The starting design was a 63-residue minibinder against the Helicobacter pimelyl-ACP methyl ester esterase BioV, modelled with two helices lying across a helical face of the target and an N-terminal loop tucked in beside them.

Target sequence, possibly a single domain: MKKFPNFFSGFCFQNEGVLFEHLANLQMPYSFSGFSYGSILAFRATLQSLKNHQRVQKLNLFSPAFFQNQSPAFLRMQILGYKQNPQNYIKKFLDLCHFNHQNFLKIGTLEELQDLLYFQWNPKDLEWLVAQGVEIEVFLGAKDQVICAESVRRFFTPFAQIRIYANHSHCLQDIRA

Starting binder: MREPPFFFAQPLEDYRRLSFRERLKRFMDFFGLSPSEDGADFFDFEELLEEFREVFEEFDRER

This is the structural model for those sequences.
């Protein structure tokens, strides 16, 4: 299995970096990349590296997890749904991803789900990344059923180059028949 | 978006005109929860009811 040591996987995913190779160079020196929840992890790794006086040139965010536009009730309903039946919750999530390749899947945990749902992207942090010379690129599917691509585009536009794919899912795969 | 996705865009505003029982039924149907499951101790109905009530009390207060 090809490995991308600076790529961070999404909720319920493992080893899926290869699915994004055609969009960005995942092996670029001084870079971090992440898919969905992995975007938050890649962002945190970028911050940590910069605070440790290490250079970061590129941060690639593939369909970044973004739920700060949702009400508290929505977030609690997600957690409640997972707690009552984790397998069914995960099945519904993967249906929204239009993805069923078992080799790239693992069981996502409640802790991971809580972390991704309540995470707050902060414009101040993103401004700081840009000031440190980090190029931020965000990749979005217009047909994404997990996050709101328009909300993400609006939030990240001051800080990042935005790529939107008209017929792509959360996993950035073309869903046309 | 006319048909919001399940995960992030569940239309909570549709819930405002529903009774508690209707809200609970819709929630359980949407998330595929019991009582239609075989009851393998994955589900505490009383605890679900209390958490569900709290969520929608907060939801109703947001307006």
């Amino acid at each position: 299995m090809k490995k991308f040591p600076n790529f961070f996987s999404g909720f319920c995913f493992q080893n899926e970096g290869v699915l994004f190779e055609h969009l960005a160079n995942l092996q670029m020196p001084y870079s971090f990349s992440g898919f969905s929840y992995g975007s938050i992890l890649a962002f945190r790794a970028t911050l940590q590296s910069l605070k440790n006086h290490q250079r970061v040139q590129k941060l690639n965010l593939f369909s970044p997890a973004f739920f700060q536009n949702q009400s508290p009730a929505f977030l609690r309903m997600q957690i409640l749904g997972y707690k009552q039946n984790p397998q069914n919750y995960i099945k519904k999530f993967l249906d929204l991803c239009h993805f069923n390749h078992q080799n790239f899947l693992k069981i996502g945990t409640l802790e991971e789900l809580q972390d991704l749902l309540y995470f707050q992207w902060n414009p101040k942090d993103l401004e700081w990344l840009v000031a440190q010379g980090v190029e931020i690129e965000v990749f979005l599917g217009a047909k994404d059923q997990v996050i709101c691509a328009e909300s993400v585009r609006r939030f990240f536009t001051p800080f990042a180059q935005i790529r939107i794919y008209a017929n792509h899912s959360h996993c950035l795969q073309d869903i046309r028949a | 978006m006319r048909e919001p996705p399940f995960f992030f865009a569940q239309p909570l505003e549709d819930y405002r005109r529903l009774s508690f029982r209707e809200r609970l039924k819709r929630f359980m149907d949407f998330f595929g929860l019991s009582p239609s499951e075989d009851g393998a101790d994955f589900f505490d109905f009383e605890e679900l009811l209390e958490e569900f009530r709290e969520v929608f009390e907060e939801f109703d207060r947001e307006r």

All structures and binding changes described here were computed rather than measured, and reflect how a predictive model rated each variant's interface.

The binder's Phe7 sat in a largely hydrophobic target pocket lined by Phe67, Gln78, Tyr89, Phe93, Leu113 and Val146. Its second helix covered target Met77, Leu80 and Gly81, while its third ran from target Gln84 to Ala73 and formed salt bridges with Arg76. Each variant was made from the best design so far, called the parent. All swaps were in the binder, and every residue numbered above 63 belongs to the target.

The first variant, p.Phe8Asn + p.Phe43Thr, replaced a loop ring that grazed target Gln145 and a third-helix ring resting on Gln84. It was predicted to weaken binding. No reliable pose emerged, so the cost of losing aromatic surface was only a plausible explanation, and could not be assigned to either site.

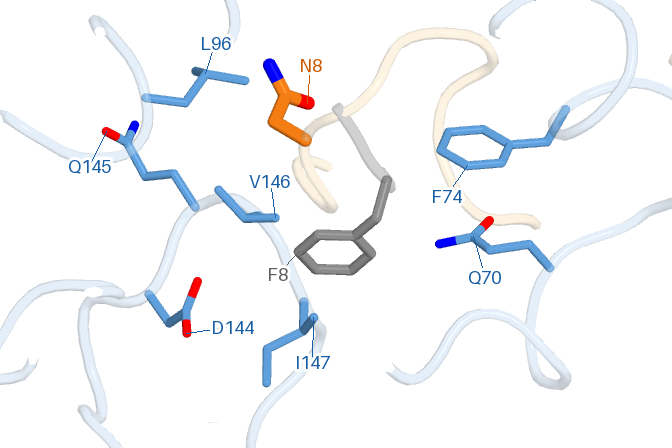
The p.Phe8Asn swap near target Phe74, Gln145 and Val146, with the old side chain gray, the new one orange and target residues blue. Dashes in these pictures mark polar contacts in a single prediction; a bond that most other predictions lack is treated as absent in the text.

In p.Phe7Trp + p.Glu58Arg, the swaps fell on the pocket residue and on a salt-bridge partner of target Arg76. The pair was predicted to be neutral. The binder shifted, leaving Trp7 against target Phe74 and Arg58 without a steady partner. New contacts with Leu80 and Gln84 may have offset the losses.

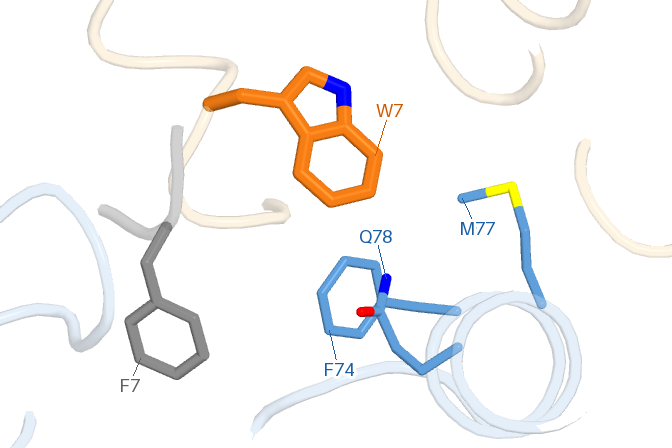
The p.Phe7Trp swap with target Phe74, Met77 and Gln78, the old binder superposed on the new pose.

The swap p.Val55Ile enlarged a third-helix residue that touched target Ala73 and Arg76. It outperformed the parent in silico and was carried forward. Ile55 kept both contacts and also reached Met77 and Leu80, while binder Phe52 gained Met77. The extra carbon probably filled space between the helices while preserving the branched shape.

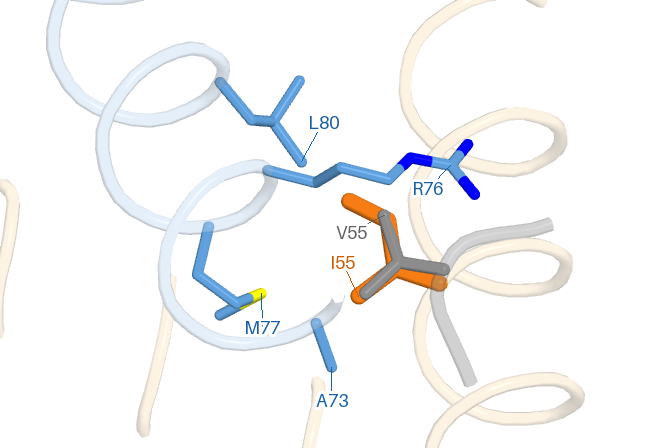
The p.Val55Ile swap with target Ala73, Arg76, Met77 and Leu80.

With p.Glu3Gln + p.Phe59His, the affected residues were a loop acid brushing target Gln145 and a ring lying on Ala73. The result was predicted to be deleterious. The binder could not be placed with confidence; polar histidine may have suited the alanine methyl group less well, though neither swap was tested alone.

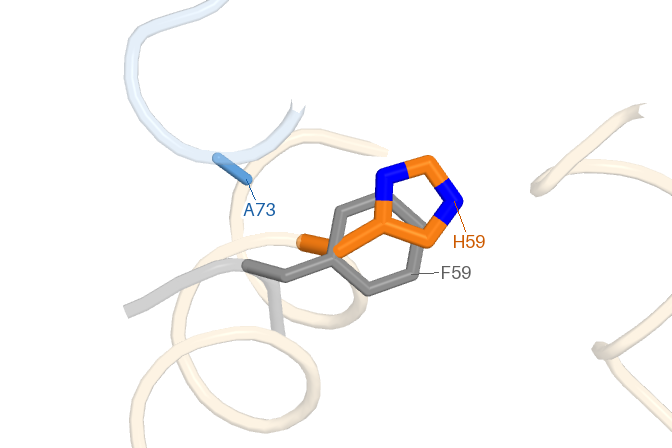
The p.Phe59His swap beside target Ala73.

Next came p.Phe30Arg + p.Phe52Tyr. Binder Phe30 had leaned on target Lys92 and made a backbone hydrogen bond to Asn88, and Phe52 had covered Met77 and Leu80. This variant underperformed badly in silico and gave no dependable pose. Arginine near a lysine, or a hydroxyl on a nonpolar patch, could each have been costly.

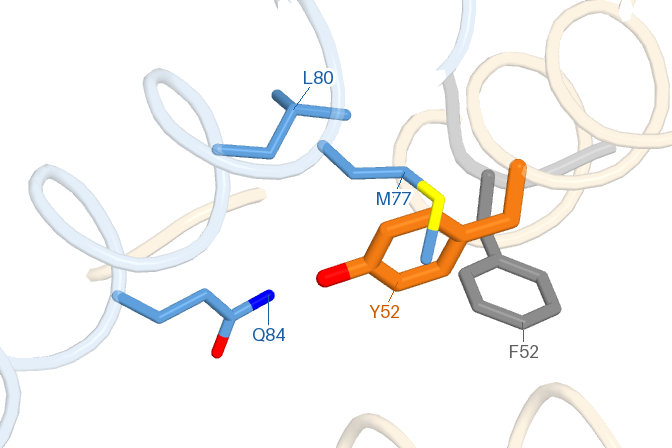
The p.Phe52Tyr swap with target Met77, Leu80 and Gln84.

The loop swap p.Ala9Pro altered a residue with no lasting target contact. Predicted binding was essentially unchanged, and the parent stayed. Pro9 likewise found no partner, which probably explained the tolerance, although binder Phe6 moved from target Leu96 to Phe74.

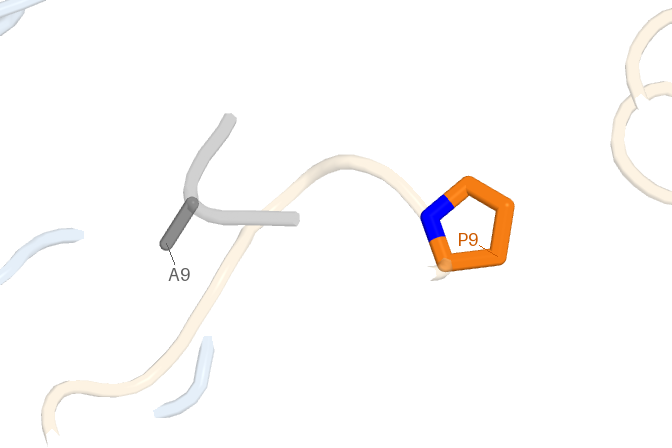
The p.Ala9Pro swap, the old binder superposed on the new pose, with no target residue near enough to draw.

The variant p.Phe30Leu + p.Glu58Tyr exchanged the ring beside target Lys92 and an acid paired with Arg76. It was predicted to weaken binding greatly. No trustworthy pose was available to explain this. Both replacements of binder Phe30 had now accompanied large losses, hinting that its ring mattered, but each came with a second swap.

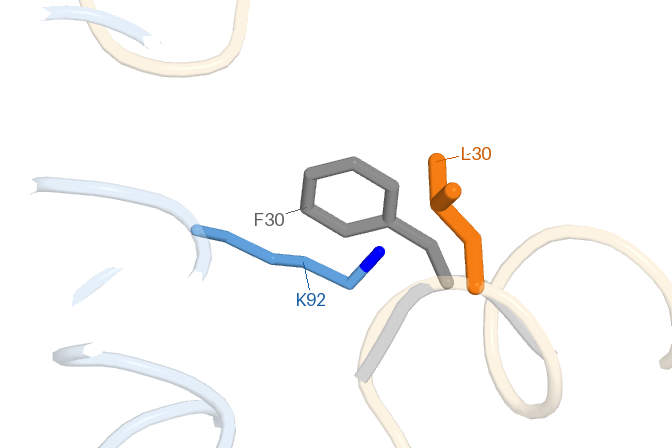
The p.Phe30Leu swap beside target Lys92.

In the third helix, p.Glu54Asp + p.Phe56Met shortened another partner of target Arg76 and replaced a ring touching Met77. The combination was predicted to be beneficial and became the parent. Both new residues kept those contacts, while binder Leu12 and Tyr15 picked up Met77 and Phe8 reached Tyr89. Flexible methionine may have let the neighbours settle differently, but its contribution could not be separated from the aspartate's.

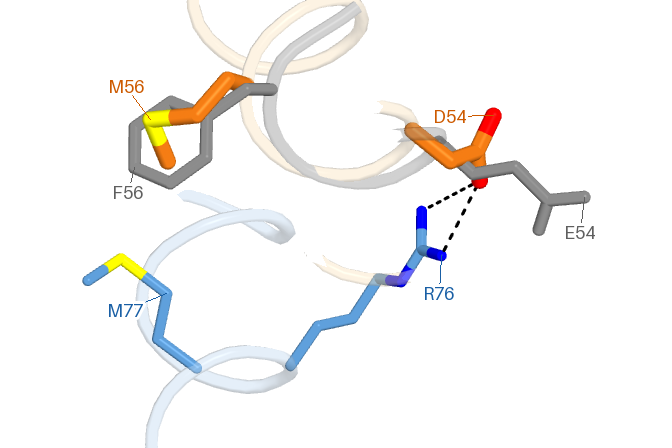
The p.Glu54Asp + p.Phe56Met swaps with target Arg76 and Met77.

The swap p.Leu48Phe put a ring where leucine had met target Leu80 and Gln84. It matched the parent in silico and was not adopted here. Phe48 touched the same residues, suggesting room for either hydrophobic side chain.

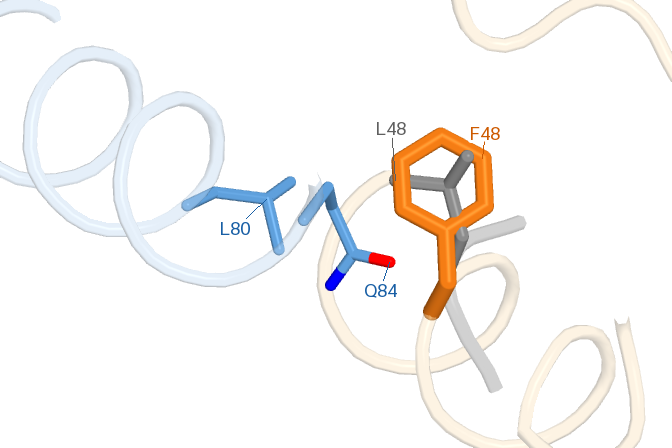
The p.Leu48Phe swap with target Leu80 and Gln84.

In the first helix, p.Tyr15Leu trimmed a side chain that rested on target Met77. This was predicted to be neutral. Leu15 only skimmed Met77, and binder Phe8 lost Tyr89 and Phe93, so these contacts seemed dispensable in this parent.

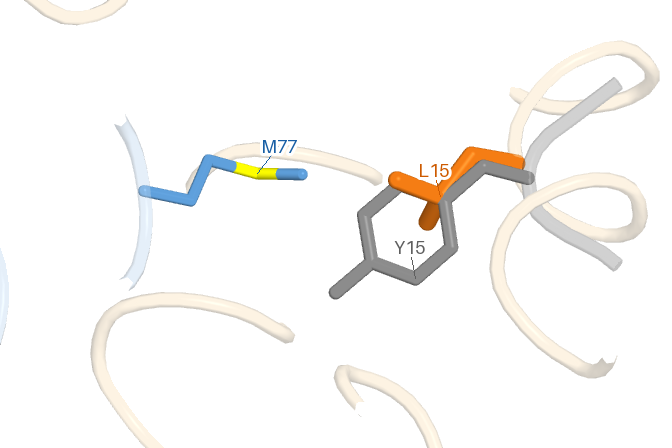
The p.Tyr15Leu swap beside target Met77.

The variant p.Glu3Gln + p.Tyr15Arg changed the same tyrosine along with binder Glu3, which by now touched target Cys148 and formed a salt bridge with Arg154. It underperformed in silico. The pose moved, and neither new residue held a steady contact. Losing the charge pair, or bringing a charge toward Met77, might have been responsible.

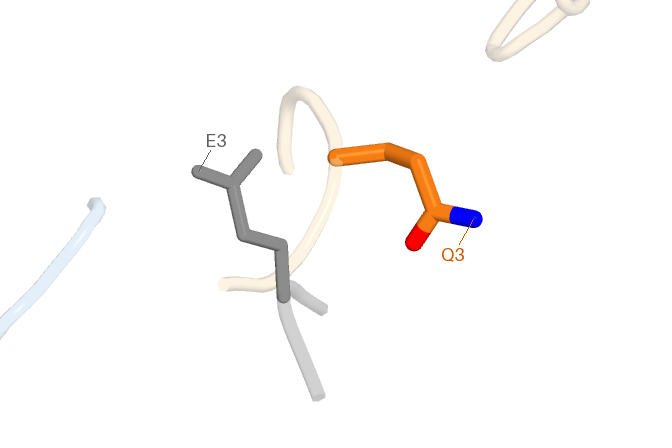
The p.Glu3Gln swap, the old binder superposed on the new pose, with no target residue within drawing range.

Four swaps came together in p.Met1Val + p.Gly32Asn + p.Phe52Asp + p.Ile55Met. Binder Met1 had no stable contact, Gly32 grazed target Asn85 and Asn88, Phe52 lay on Leu80, and Ile55 spanned Ala73 to Leu80. The set was predicted to be strongly deleterious, with no credible pose. A carboxylate facing Leu80 was the likeliest chemical culprit, although the other swaps could not be excluded.

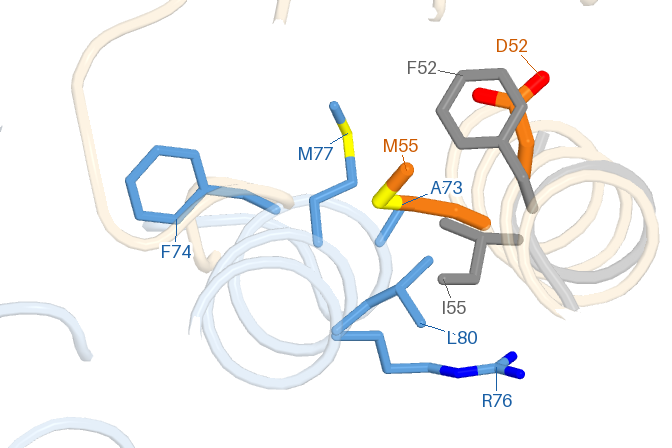
The p.Phe52Asp + p.Ile55Met swaps near target Ala73, Arg76, Met77 and Leu80, the variant superposed on the earlier pose.

The variant p.Phe7Ser + p.Phe27Tyr + p.Leu48Phe + p.Glu58Leu ranged across the interface. Binder Phe7 had touched target Phe67, Phe74, Gln78 and Val146; Phe27 had covered Met77 and Leu80; Leu48 had met Leu80 and Gln84; and Glu58 had paired with Arg76. Together the swaps were predicted to strengthen binding, and all were kept.

Tyr27 retained the ring's packing and added hydrogen bonds to the target backbone at Met77 and Gly81. Leu58 lay on Pro72 and Ala73, Phe48 kept its predecessor's contacts, and Ser7 had no steady partner. The new bonds and nonpolar contacts plausibly outweighed the loss of Phe7 and of the salt bridges from binder positions 3, 54 and 58. Only p.Leu48Phe had been tried alone, with a neutral result.

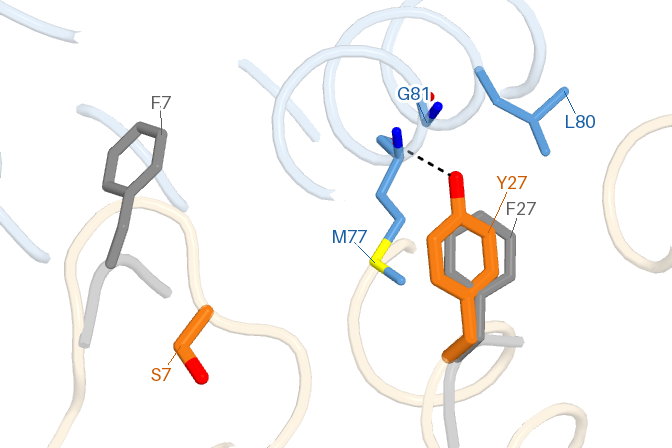
The p.Phe7Ser + p.Phe27Tyr swaps with target Met77, Leu80 and Gly81, the old binder superposed on the new pose.

Near the binder's C-terminus, p.Phe59Tyr + p.Glu62Arg altered a ring on target Ala73 and Met77 and an acid that hydrogen-bonded to Ser71 and the Ala73 backbone. Binding was predicted to weaken sharply, and the pose was uncertain. The start of a helix, as the target has here, generally favors an acid over a base, so the charge reversal was suspect, as was the added hydroxyl.

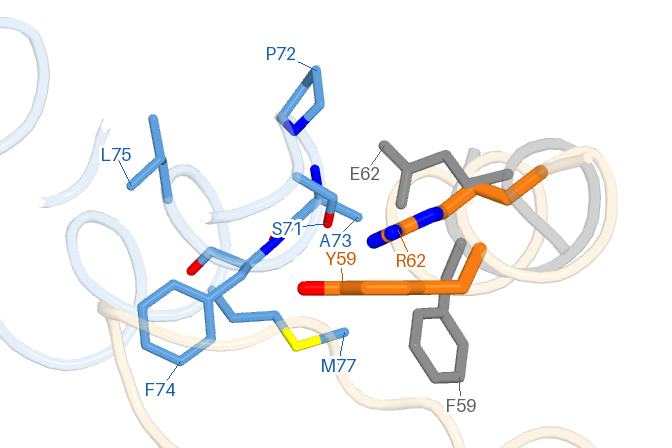
The p.Phe59Tyr + p.Glu62Arg swaps near target Ser71, Ala73 and Met77, the variant superposed on the earlier pose.

The pair p.Leu58Trp + p.Glu62Leu replaced that same acid and the leucine on target Pro72 and Ala73. It underperformed the parent in silico. Trp58 extended its reach to Arg76, and Leu62 touched Pro72 but lacked the glutamate's hydrogen bonds. Extra bulk apparently did not make up for them.

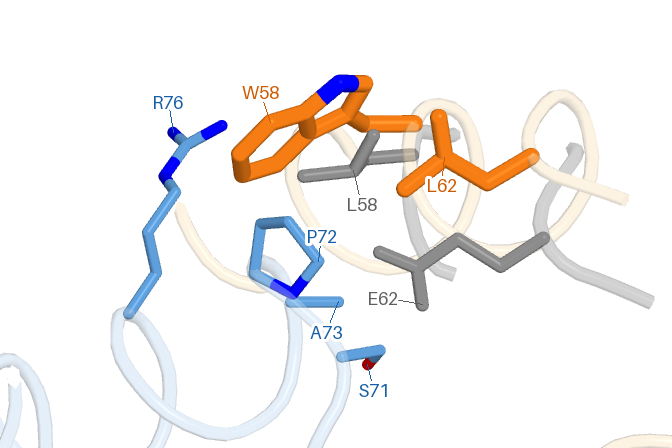
The p.Leu58Trp + p.Glu62Leu swaps with target Ser71, Pro72, Ala73 and Arg76.

The single swap p.Phe31Gln changed a residue that lay over target Gly81 and Tyr89 and bonded through its backbone to Asn88. It was predicted to be deleterious. Gln31 made only a backbone hydrogen bond to Asn85, and binder Phe30 and Gly32 lost their own backbone bonds. The flat ring probably covered the surface left open by the target's glycine and steadied its neighbours.

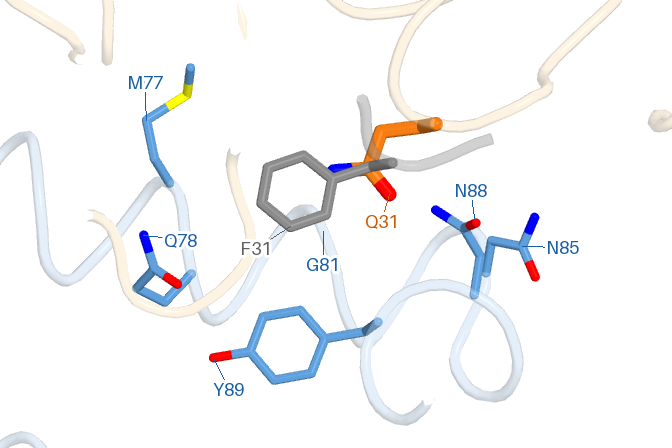
The p.Phe31Gln swap with target Gly81, Asn85, Asn88 and Tyr89.

With p.Tyr27His, a smaller ring replaced the one bonded to the target backbone at Met77 and Gly81. This was predicted to weaken binding. His27 still touched Met77 and Leu80, but hydrogen-bonded to Gln84 instead, suggesting that tyrosine's reach to the backbone mattered.

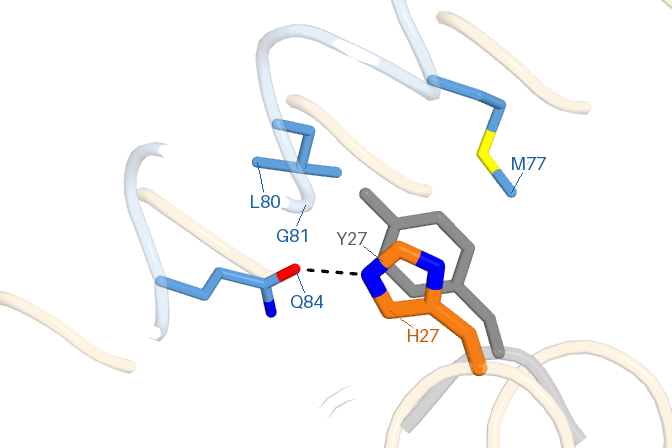
The p.Tyr27His swap with target Met77, Leu80, Gly81 and Gln84.

In p.Gly32Leu + p.Phe59Val, the old glycine had made a backbone hydrogen bond to target Asn85, and the old ring had covered Ala73 and Met77. The variant underperformed in silico. Leu32 merely brushed Asn85 and Asn88, and Val59 scarcely reached Ala73. Either reduced backbone freedom in the loop or thinner packing could have accounted for the loss.

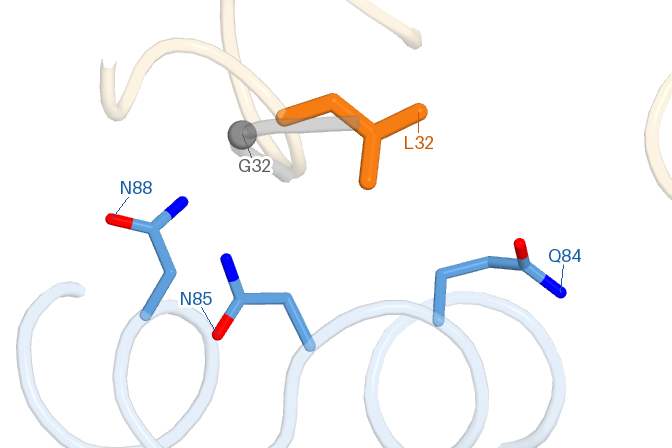
The p.Gly32Leu swap with target Gln84, Asn85 and Asn88.

The variant p.Leu33Ile + p.Asp41Asn reshaped a loop residue against target Gln84 and neutralized an acid with no regular target contact. It was predicted to be beneficial and was retained. Ile33 stayed on Gln84 and Asn41 remained unpartnered, so the local contacts did not explain the gain. Farther away, binder Phe6 reached Met77, and Phe8 gained Phe67 and a backbone hydrogen bond to Gln70, suggesting an indirect effect.

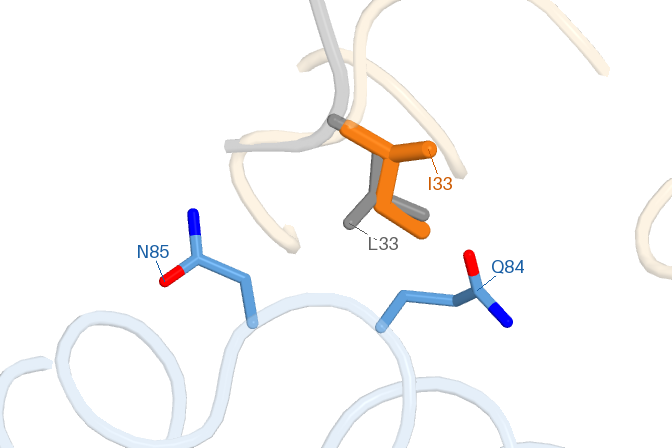
The p.Leu33Ile swap with target Gln84 and Asn85.

That variant was the best overall, far outperforming the start in silico with a confidently modelled interface. It carried p.Phe7Ser + p.Phe27Tyr + p.Leu33Ile + p.Asp41Asn + p.Leu48Phe + p.Glu54Asp + p.Val55Ile + p.Phe56Met + p.Glu58Leu.

Final binder: MREPPFSFAQPLEDYRRLSFRERLKRYMDFFGISPSEDGANFFDFEEFLEEFRDIMELFDRER

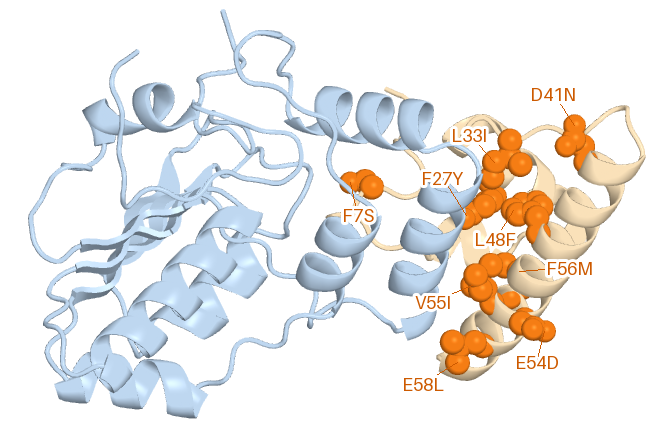
The final complex, with the target pale blue, the binder pale orange and side chains that differ from the start shown as orange spheres.

The predictions favored a binder that covered target Ala73, Met77, Leu80 and Gly81 with hydrophobic side chains and added well-placed hydrogen bonds. The clearest evidence, from single swaps, supported isoleucine at binder position 55, tyrosine at 27 and phenylalanine at 31. Combined swaps gave weaker support for phenylalanines at 30, 52 and 59, glycine at 32, leucine at 58, and glutamate at 62 to meet the start of the target helix. The target pocket around Phe67, Tyr89 and Phe93 held an aromatic ring, supplied initially by binder Phe7 and finally by Phe8. Binder positions 9, 15 and 48 tolerated the single swaps tried, and individual salt bridges to target Arg76 appeared replaceable. The predictions argued against putting charged or small polar groups on the hydrophobic face, shrinking the rings at binder positions 30 and 59, or giving up the hydrogen bonds from Tyr27 and Glu62.